User: The target is the core of a Like-Sm ribonucleoprotein from Thermoprotei.

Target sequence: MSIATEPARRFTAKLNSLIDHVVIVTTSDGKTYTGKLTGFDPSTLSVVIEEAKDSSGNQWPIIIISGSRLAEIKVGESEVFNAKEFMEFLLRFGNIDRSQVKVYEDANVVEVSRTIRVSKNGVEGSGPLAQKVNTLFREYLRTKGVVIS

Starting minibinder: DEDILRELFDAYFAWLSGGISDREFARAFRRAKRFVREQERSGGFSPRFMRFLRRLMRNMERDLEEAERARQ

This is the structural model for those sequences.
């Protein structure tokens, strides 16, 4: 194998590893589509997204995005995070009392013990409880299909 | 009951922090695995929650397997 083929092989392997994971696809016009990557064409880089939601809130059972219109494909903590789901995860697994947890659904934020804030961008706060919440946050995202090495 | 799930994650967190051994975590994991199999058989959790739970536990299992290999 040559150095020239190593990046191409790693690219294809990385993209294949995203199959069945939730991705955010940005098209060249700036629109975004969030859904499960279920296929791609390696010659054109066209992709199949199932259960997709666009940036306007419309939903499609399947959307196929032409590779020529792709700007980026992202897999990240911010796009799979749901505050209400995370609150339920905290209550079931975290041994955190319901009275300590508040959900702001419109902002997609969970507040723990009035000092710890959890959002799509991560966990803000310090101390042992914040460390536990951060571990819970990372495991929640990993379980939702986000690849966290 | 769902106390088993909270106990599982408490053990996992302690194990990640170095507070309990691989063996201690493996015991907690096996107890949780038996409980989950019983819930799967009885229909005690929704299919969506069962998928989430199986994936969560598979991740924990992989972490333990990797740690055990690294110590050999």
């Amino acid at each position: 194998m040559s150095i020239a083929t190593e990046p191409a092989r790693r690219f294809t392997a990385k993209l294949n590893s995203l199959i069945d994971h939730v991705v955010i696809v940005t098209t060249s016009d700036g629109k975004t589509y969030t859904g499960k990557l279920t296929g791609f064409d390696p010659s054109t880089l066209s992709v199949v997204i199932e259960e997709a939601k666009d940036s306007s809130g419309n939903q499609w059972p399947i959307i196929i995005i032409s590779g020529s219109r792709l700007a980026e494909i992202k897999v990240g903590e911010s796009e799979v995070f749901n505050a209400k789901e995370f609150m339920e995860f905290l209550l079931r697994f975290g041994n955190i009392d319901r009275s300590q947890v508040k959900v702001y659904e419109d902002a997609n934020v969970v507040e723990v013990s009035r000092t710890i804030r959890v959002s799509k961008n991560g966990v803000e706060g310090s101390g042992p409880l914040a460390q536990k919440v951060n571990t819970l946050f990372r495991e929640y995202l990993r379980t939702k299909g986000v690849v966290i090495s | 009951d769902e106390d088993i799930l909270r106990e599982l994650f408490d053990a996992y967190f302690a194990w990640l922090s170095g507070g309990i051994s691989d063996r201690e975590f493996a015991r907690a994991f096996r107890r949780a695995k038996r409980f989950v199999r019983e819930q799967e058989r009885s229909g005690g959790f929704s299919p969506r929650f069962m998928r989430f739970l199986r994936r969560l536990m598979r991740n924990m299992e992989r972490d333990l397997e990797e740690a055990e290999r690294a110590r050999q």

All structures and binding changes here are predictions from a model that scores interfaces, not measurements.

Design 1 makes p.Arg48Asn and p.Leu56Ala in the binder's third helix. Arg48 sits near the target's like-charged Lys144, and Leu56 rests on target Phe93. What happens?

Model: Predicted affinity is about the same, so the starting binder stays. It docks differently, with Asn48 making no lasting contact and Ala56 still reaching target Phe93. Neither long side chain seems essential here.

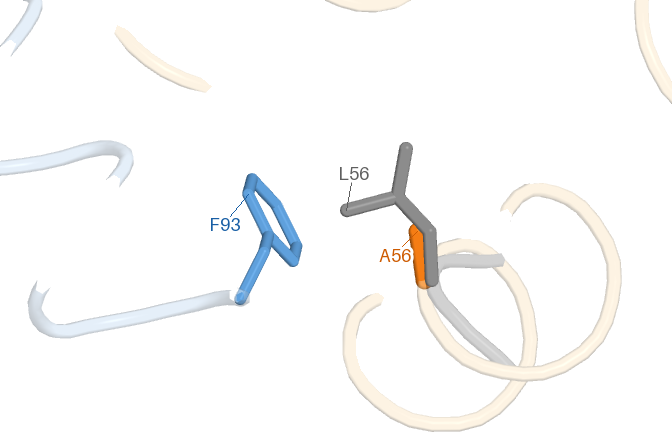
p.Leu56Ala by target Phe93, with the old binder overlaid on the new pose (old side chain gray, new orange, target blue). Dashes in these pictures mark polar contacts in a single prediction; only those that persist from model to model count as bonds in the text.

User: Design 2 combines p.Phe9Met and p.Leu53Ala. Phe9, in the first helix, meets target Phe93, Thr135, Leu136 and Glu139, while Leu53, in the third, touches Phe93.

Model: The predicted effect is strongly positive, making this the best design so far. Met9 nestles among target Phe89, Phe93 and Leu136, and Ala53 only grazes Phe93. Binder Leu5 and Phe45 reach target Arg92, though Asp10 loses its salt bridge to target Lys132. Flexible methionine and small alanine may fit this hydrophobic patch better, but their contributions cannot be separated.

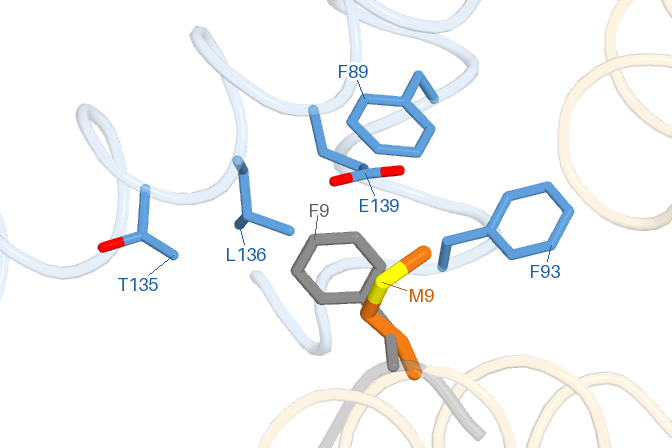
p.Phe9Met with target Phe89, Phe93, Thr135, Leu136 and Glu139.

User: Design 3 adds p.Phe13Lys and p.Phe49Leu. Phe13 covers target Thr135 and Leu136, and Phe49 lies against target Glu88, Phe89, Arg92 and Phe93.

Model: It is far inferior to design 2 by the score, and the model cannot place it reliably. A charge beside target Leu136 and less coverage of the target's rings are both plausible costs.

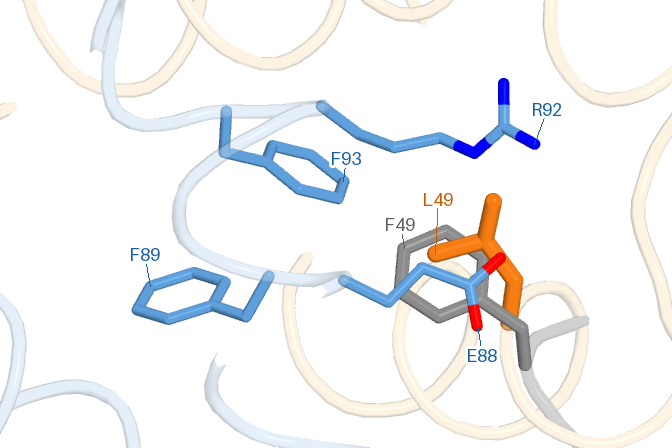
p.Phe49Leu overlaid on the earlier pose, with target Glu88, Phe89, Arg92 and Phe93.

User: What about design 4, with p.Arg6Asn and p.Glu61Gln? Arg6 hydrogen-bonds to the backbone of target Leu91 and touches Phe93 and Asn95. Glu61 has no regular partner.

Model: The pair is predicted to diminish binding sharply. Asn6 bonds to the backbone of target Asn95 but leaves Leu91 and Phe93, and binder Leu5 and Phe45 lose target Arg92. Arginine's reach probably matters, although the other mutation may contribute.

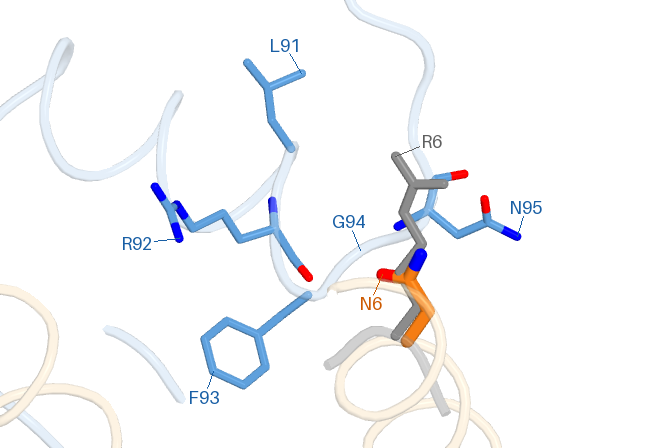
p.Arg6Asn with target Leu91 through Asn95.

User: Design 5 has p.Phe13Tyr and p.Glu66His. Phe13 sits on target Thr135 and Leu136, while Glu66 makes no consistent contact.

Model: Predicted affinity is much lower, and no dependable complex emerges. Both replacements of Phe13 add polarity, which this patch may tolerate poorly, but neither is tested alone.

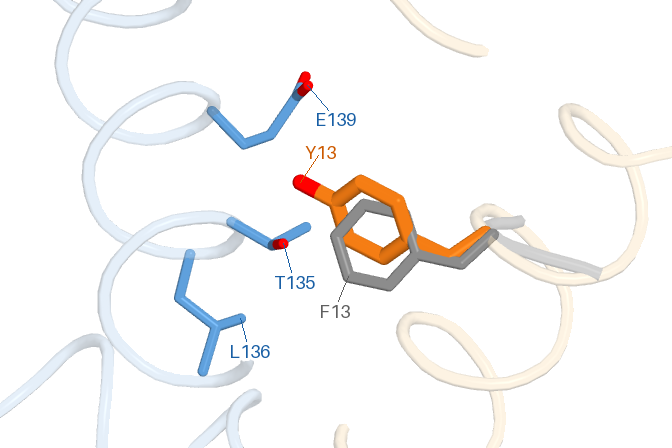
p.Phe13Tyr overlaid on the earlier pose, with target Thr135, Leu136 and Glu139.

User: Design 6 pairs p.Arg48Ser with p.Arg55Pro. Arg48 now forms a salt bridge with target Glu85, near Lys144, and Arg55 leans on target Thr143.

Model: The predicted effect is negative. Ser48 loses the bridge, Pro55 still touches target Thr143, and the binder shifts, pulling Met9 off target Phe89. Proline is the likelier cause, since it disrupts helices and design 1 tolerates losing Arg48.

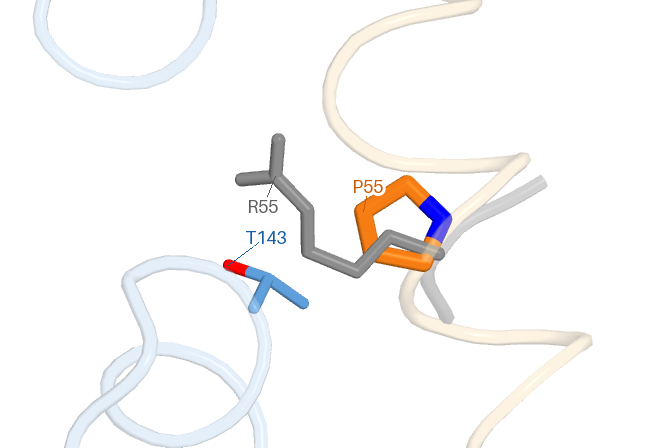
p.Arg55Pro by target Thr143, with the old binder overlaid on the new pose.

User: In design 7 the mutations are p.Leu56Arg and p.Glu66Ala. Leu56 touches target Phe93 and Glu139, and Glu66 has no stable partner.

Model: By the score it is greatly inferior to design 2, with its docking uncertain. Alanine is accepted at position 56 in design 1, so the trouble may be a bulky, charged group beside target Phe93.

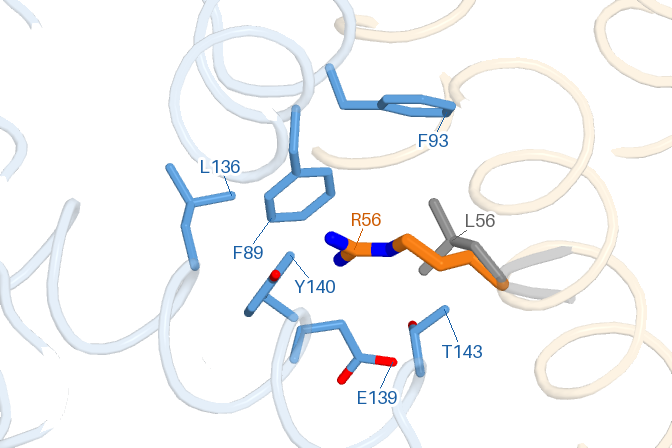
p.Leu56Arg overlaid on the earlier pose, with target Phe89, Phe93, Leu136 and Glu139.

User: How does design 8 fare, with p.Phe52Trp and p.Asp63Glu? Phe52 sits among target Phe89, Tyr140, Thr143 and Lys144, and Asp63 pairs with target Arg142.

Model: Predicted affinity is far lower. Trp52 leaves target Tyr140, Thr143 and Lys144 for Glu85, Glu88 and Phe93, keeping Phe89. Glu63 retains the salt bridge but approaches the target's like-charged Glu139. The larger ring may not fit the original site, and repulsion could add to the cost.

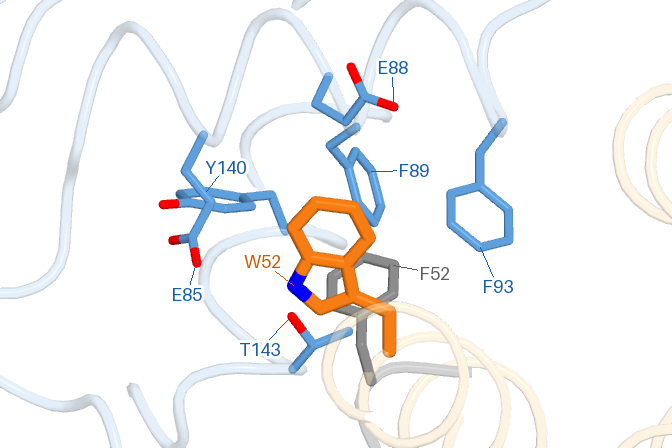
p.Phe52Trp with target Glu85, Phe89, Phe93 and Tyr140, the old binder overlaid on the new pose.

User: Design 9 carries p.Arg55Tyr and p.Asn59Ser. Arg55 contacts target Thr143, and Asn59 contacts target Arg142.

Model: The predicted effect is strongly negative, and the binder's position is unresolved. The originals may better suit this polar end of a target helix, but there are no new contacts to judge by.

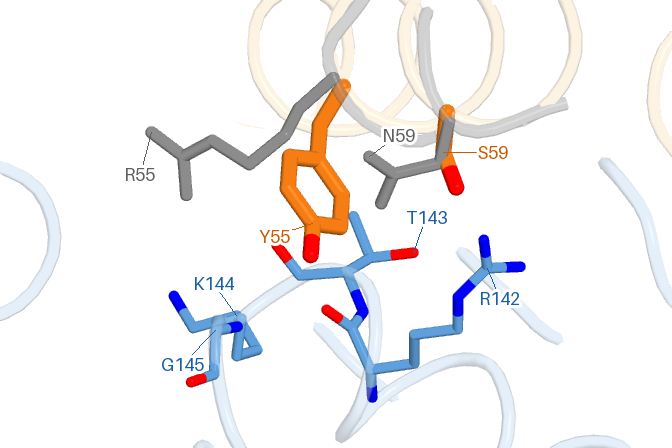
p.Arg55Tyr and p.Asn59Ser overlaid on the earlier pose, with target Arg142 through Gly145.

User: Design 10 introduces p.Arg6Lys and p.Ala53Arg. Arg6 engages target Leu91, Phe93 and Asn95, while Ala53 just brushes Phe93.

Model: These mutations are predicted to diminish binding greatly, leaving no trustworthy placement. Lysine keeps the charge but lacks arginine's broad hydrogen-bonding head, and Arg53 may crowd target Phe93. Either could be responsible.

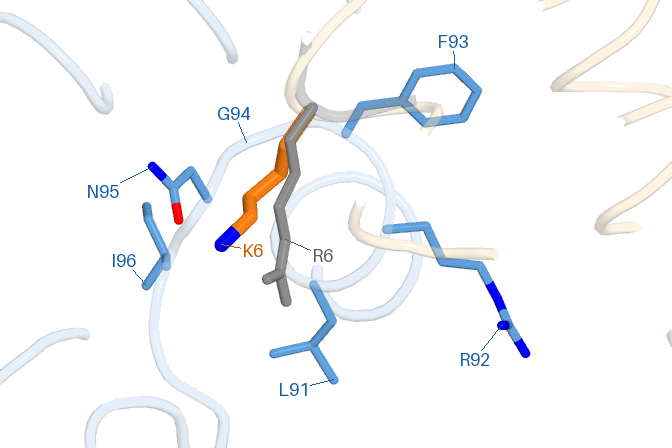
p.Arg6Lys overlaid on the earlier pose, with target Leu91 through Ile96.

User: Design 11 uses p.Phe49Val and p.Phe52Leu. Both rings touch target Phe89, with Phe49 also reaching Glu88, Arg92 and Phe93, and Phe52 reaching Tyr140, Thr143 and Lys144.

Model: It is inferior to design 2 by the score. Val49 keeps only target Arg92, whereas Leu52 holds Phe89 and Tyr140 and adds Glu85. Lost aromatic coverage at position 49 looks the likelier cost.

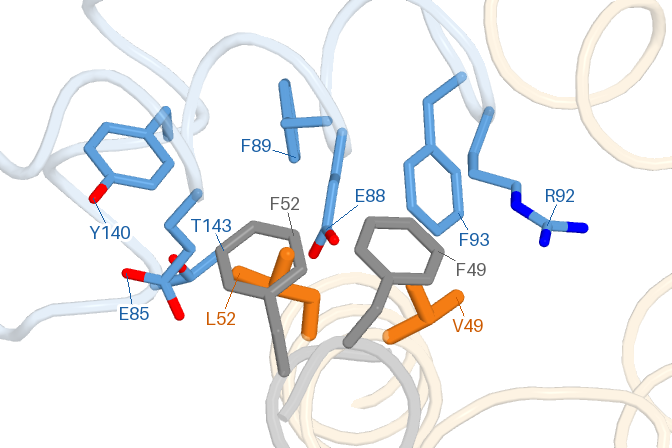
p.Phe52Leu and p.Phe49Val with target Phe89, Arg92, Phe93 and Tyr140.

User: Design 12 brings p.Glu2Met and p.Tyr12Met. Glu2, in the opening loop, skims target Arg92, and Tyr12, in the first helix, hydrogen-bonds to target Arg142.

Model: Predicted affinity is much lower, with no credible docking. Methionine supplies neither the acid's charge nor tyrosine's ring and hydroxyl, which may explain the drop.

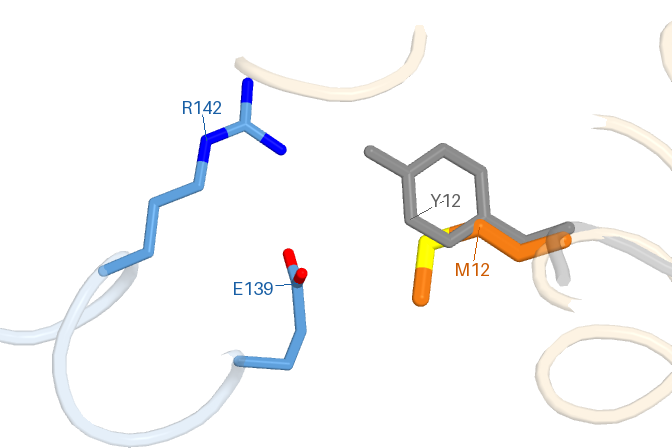
p.Tyr12Met overlaid on the earlier pose, with target Glu139 and Arg142.

User: And design 13, with p.Glu2Asp and p.Leu16Lys? Glu2 hardly reaches target Arg92, and Leu16, in the first helix, has no persistent contact.

Model: The pair is predicted to boost binding, so this replaces design 2 as the best design so far. Asp2 forms a salt bridge with target Arg92, and binder Arg51 forms another with target Asp20. These may outweigh Lys16 lying near the target's positive Arg142 and binder Arg6 losing its bond to target Leu91.

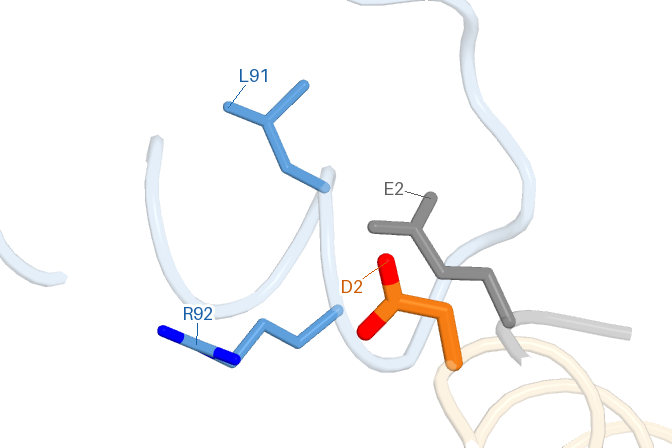
p.Glu2Asp with target Leu91 and Arg92.

User: Design 14 adds p.Leu5Val and p.Tyr12Trp. Leu5, in the first helix, lies on target Arg92 and Phe93, and Tyr12 bonds to target Arg142.

Model: It is far inferior to design 13 by the score. Val5 keeps only target Phe93, and Trp12 trades its hydrogen bond for contact with target Thr135 and Glu139. The binder shifts and Met9 loses target Phe89 and Leu136, perhaps because the larger ring pries the helix away.

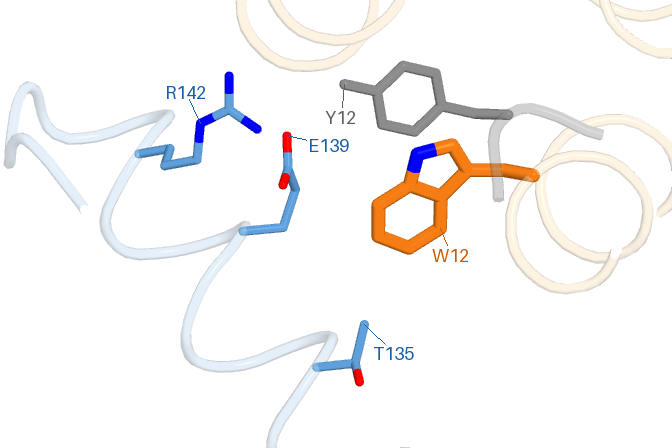
p.Tyr12Trp with target Thr135, Glu139 and Arg142.

User: Design 15 tries p.Tyr12Gln and p.Phe52Asp. Tyr12 reaches target Arg142, and Phe52 occupies the site around target Phe89 and Tyr140.

Model: The predicted effect is heavily negative. Gln12 bonds to target Glu139 instead, Asp52 touches only target Phe93, and the binder slides. A carboxylate probably suits that aromatic site poorly, although every replacement of Tyr12 also accompanies a large drop.

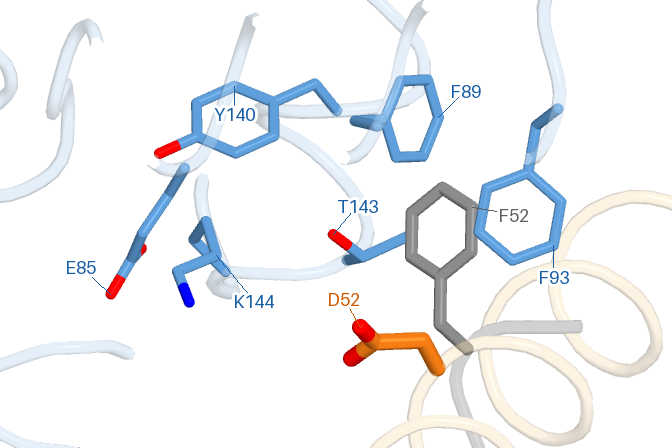
p.Phe52Asp with target Phe89, Phe93, Tyr140 and Thr143.

User: Design 16 contains p.Phe52Asn and p.Asn59Thr. Phe52 contacts target Phe89, Tyr140, Thr143 and Lys144, and Asn59 lies against target Arg142.

Model: Predicted affinity is far lower, and the model finds no convincing arrangement. Even an uncharged polar group may be unwelcome at position 52, though threonine could also weaken the helix.

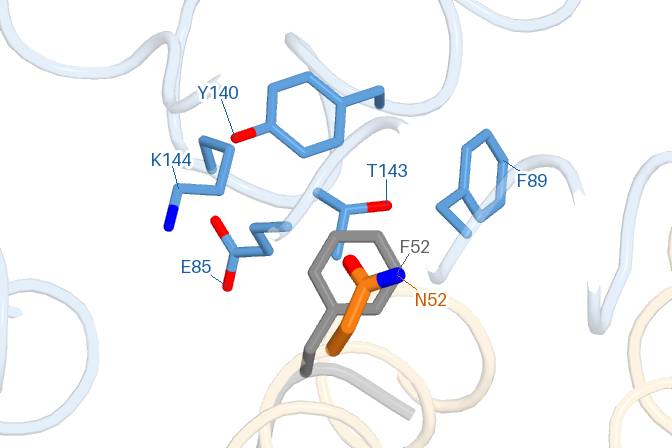
p.Phe52Asn overlaid on the earlier pose, with target Phe89, Tyr140, Thr143 and Lys144.

User: Design 17 makes p.Leu5Gln and p.Lys33Arg. Leu5 touches target Arg92 and Phe93, while Lys33, in the second helix, has no lasting target contact.

Model: It is superior to design 13 by the score and becomes the best design so far. Gln5 keeps target Phe93, and Arg33 stays unengaged. Binder Arg6 and Met9 gain backbone-to-backbone hydrogen bonds with target Asn95 and Phe93 respectively, and Leu8 joins in against Phe93. Lys16 and Asn59 leave target Arg142. A closer fit to the target's loop may explain the gain, but neither mutation can be credited alone.

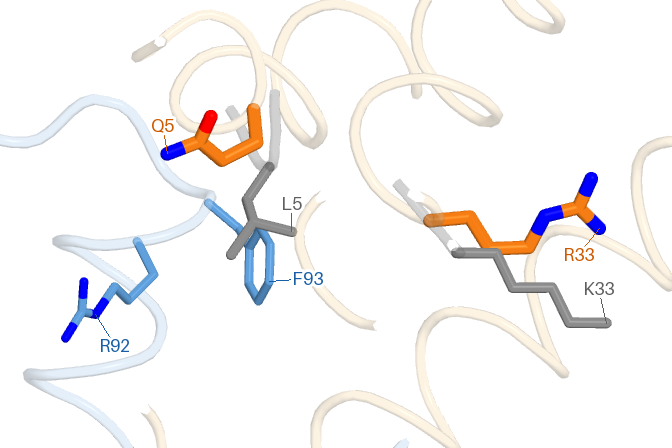
p.Leu5Gln and p.Lys33Arg with target Arg92 and Phe93.

User: Design 18 combines p.Arg48Ser and p.Phe52Val. Arg48 bridges to target Glu85 and touches Asp20 and Asn82, near Lys144. Phe52 meets target Glu85, Phe89, Tyr140, Thr143 and Lys144.

Model: Predicted affinity is essentially unchanged, so design 17 stays. Ser48 hydrogen-bonds to target Glu85, and Val52 keeps all the ring's partners except Lys144. Position 52 apparently can do without a ring if it stays nonpolar and fits.

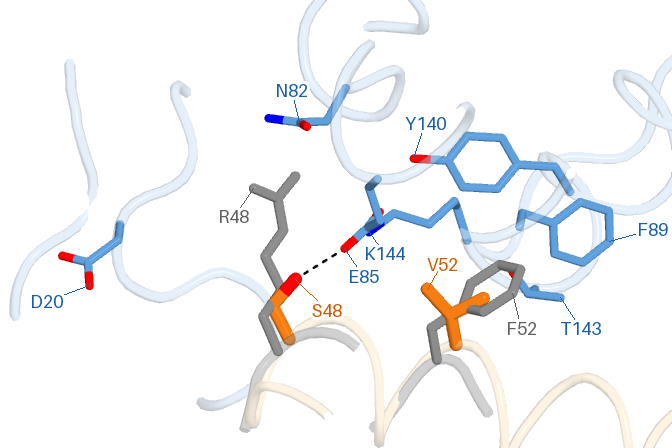
p.Phe52Val and p.Arg48Ser with target Glu85, Phe89, Tyr140 and Lys144.

User: Which design is best overall?

Model: Design 17, whose predicted affinity is far higher than the starting binder's and whose interface is modelled with confidence. It carries p.Glu2Asp, p.Leu5Gln, p.Phe9Met, p.Leu16Lys, p.Lys33Arg and p.Leu53Ala.

Final sequence: DDDIQRELMDAYFAWKSGGISDREFARAFRRARRFVREQERSGGFSPRFMRFARRLMRNMERDLEEAERARQ

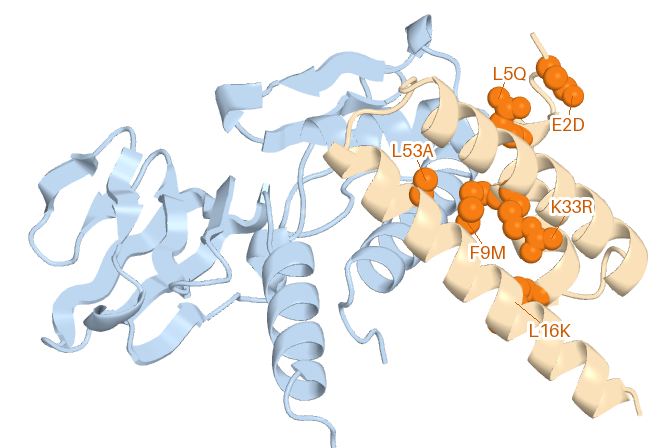
The final complex, target pale blue and binder pale orange, with side chains that differ from the start as orange spheres.

User: What does this target want from a binder?

Model: The predictions favor nonpolar coverage of target Phe89, Phe93, Leu136 and Tyr140. On the binder, that means flexible Met9, phenylalanines at 13 and 49, small Ala53, leucine or alanine at 56, and a hydrophobic residue no larger than phenylalanine at 52.

Around that core they favor Arg6 bonding to the target's backbone, Gln5 beside target Phe93, and Asp10 and Arg51 pairing with target Lys132 and Asp20. Position 48 is permissive. Tyr12 seems worth keeping, although the final contacts do not show why.

They disfavor polar groups at 13 and 52, arginine at 53 or 56, tryptophan at 12 or 52, and proline or tyrosine at 55. Since the mutations all come in pairs, each of these preferences is an inference.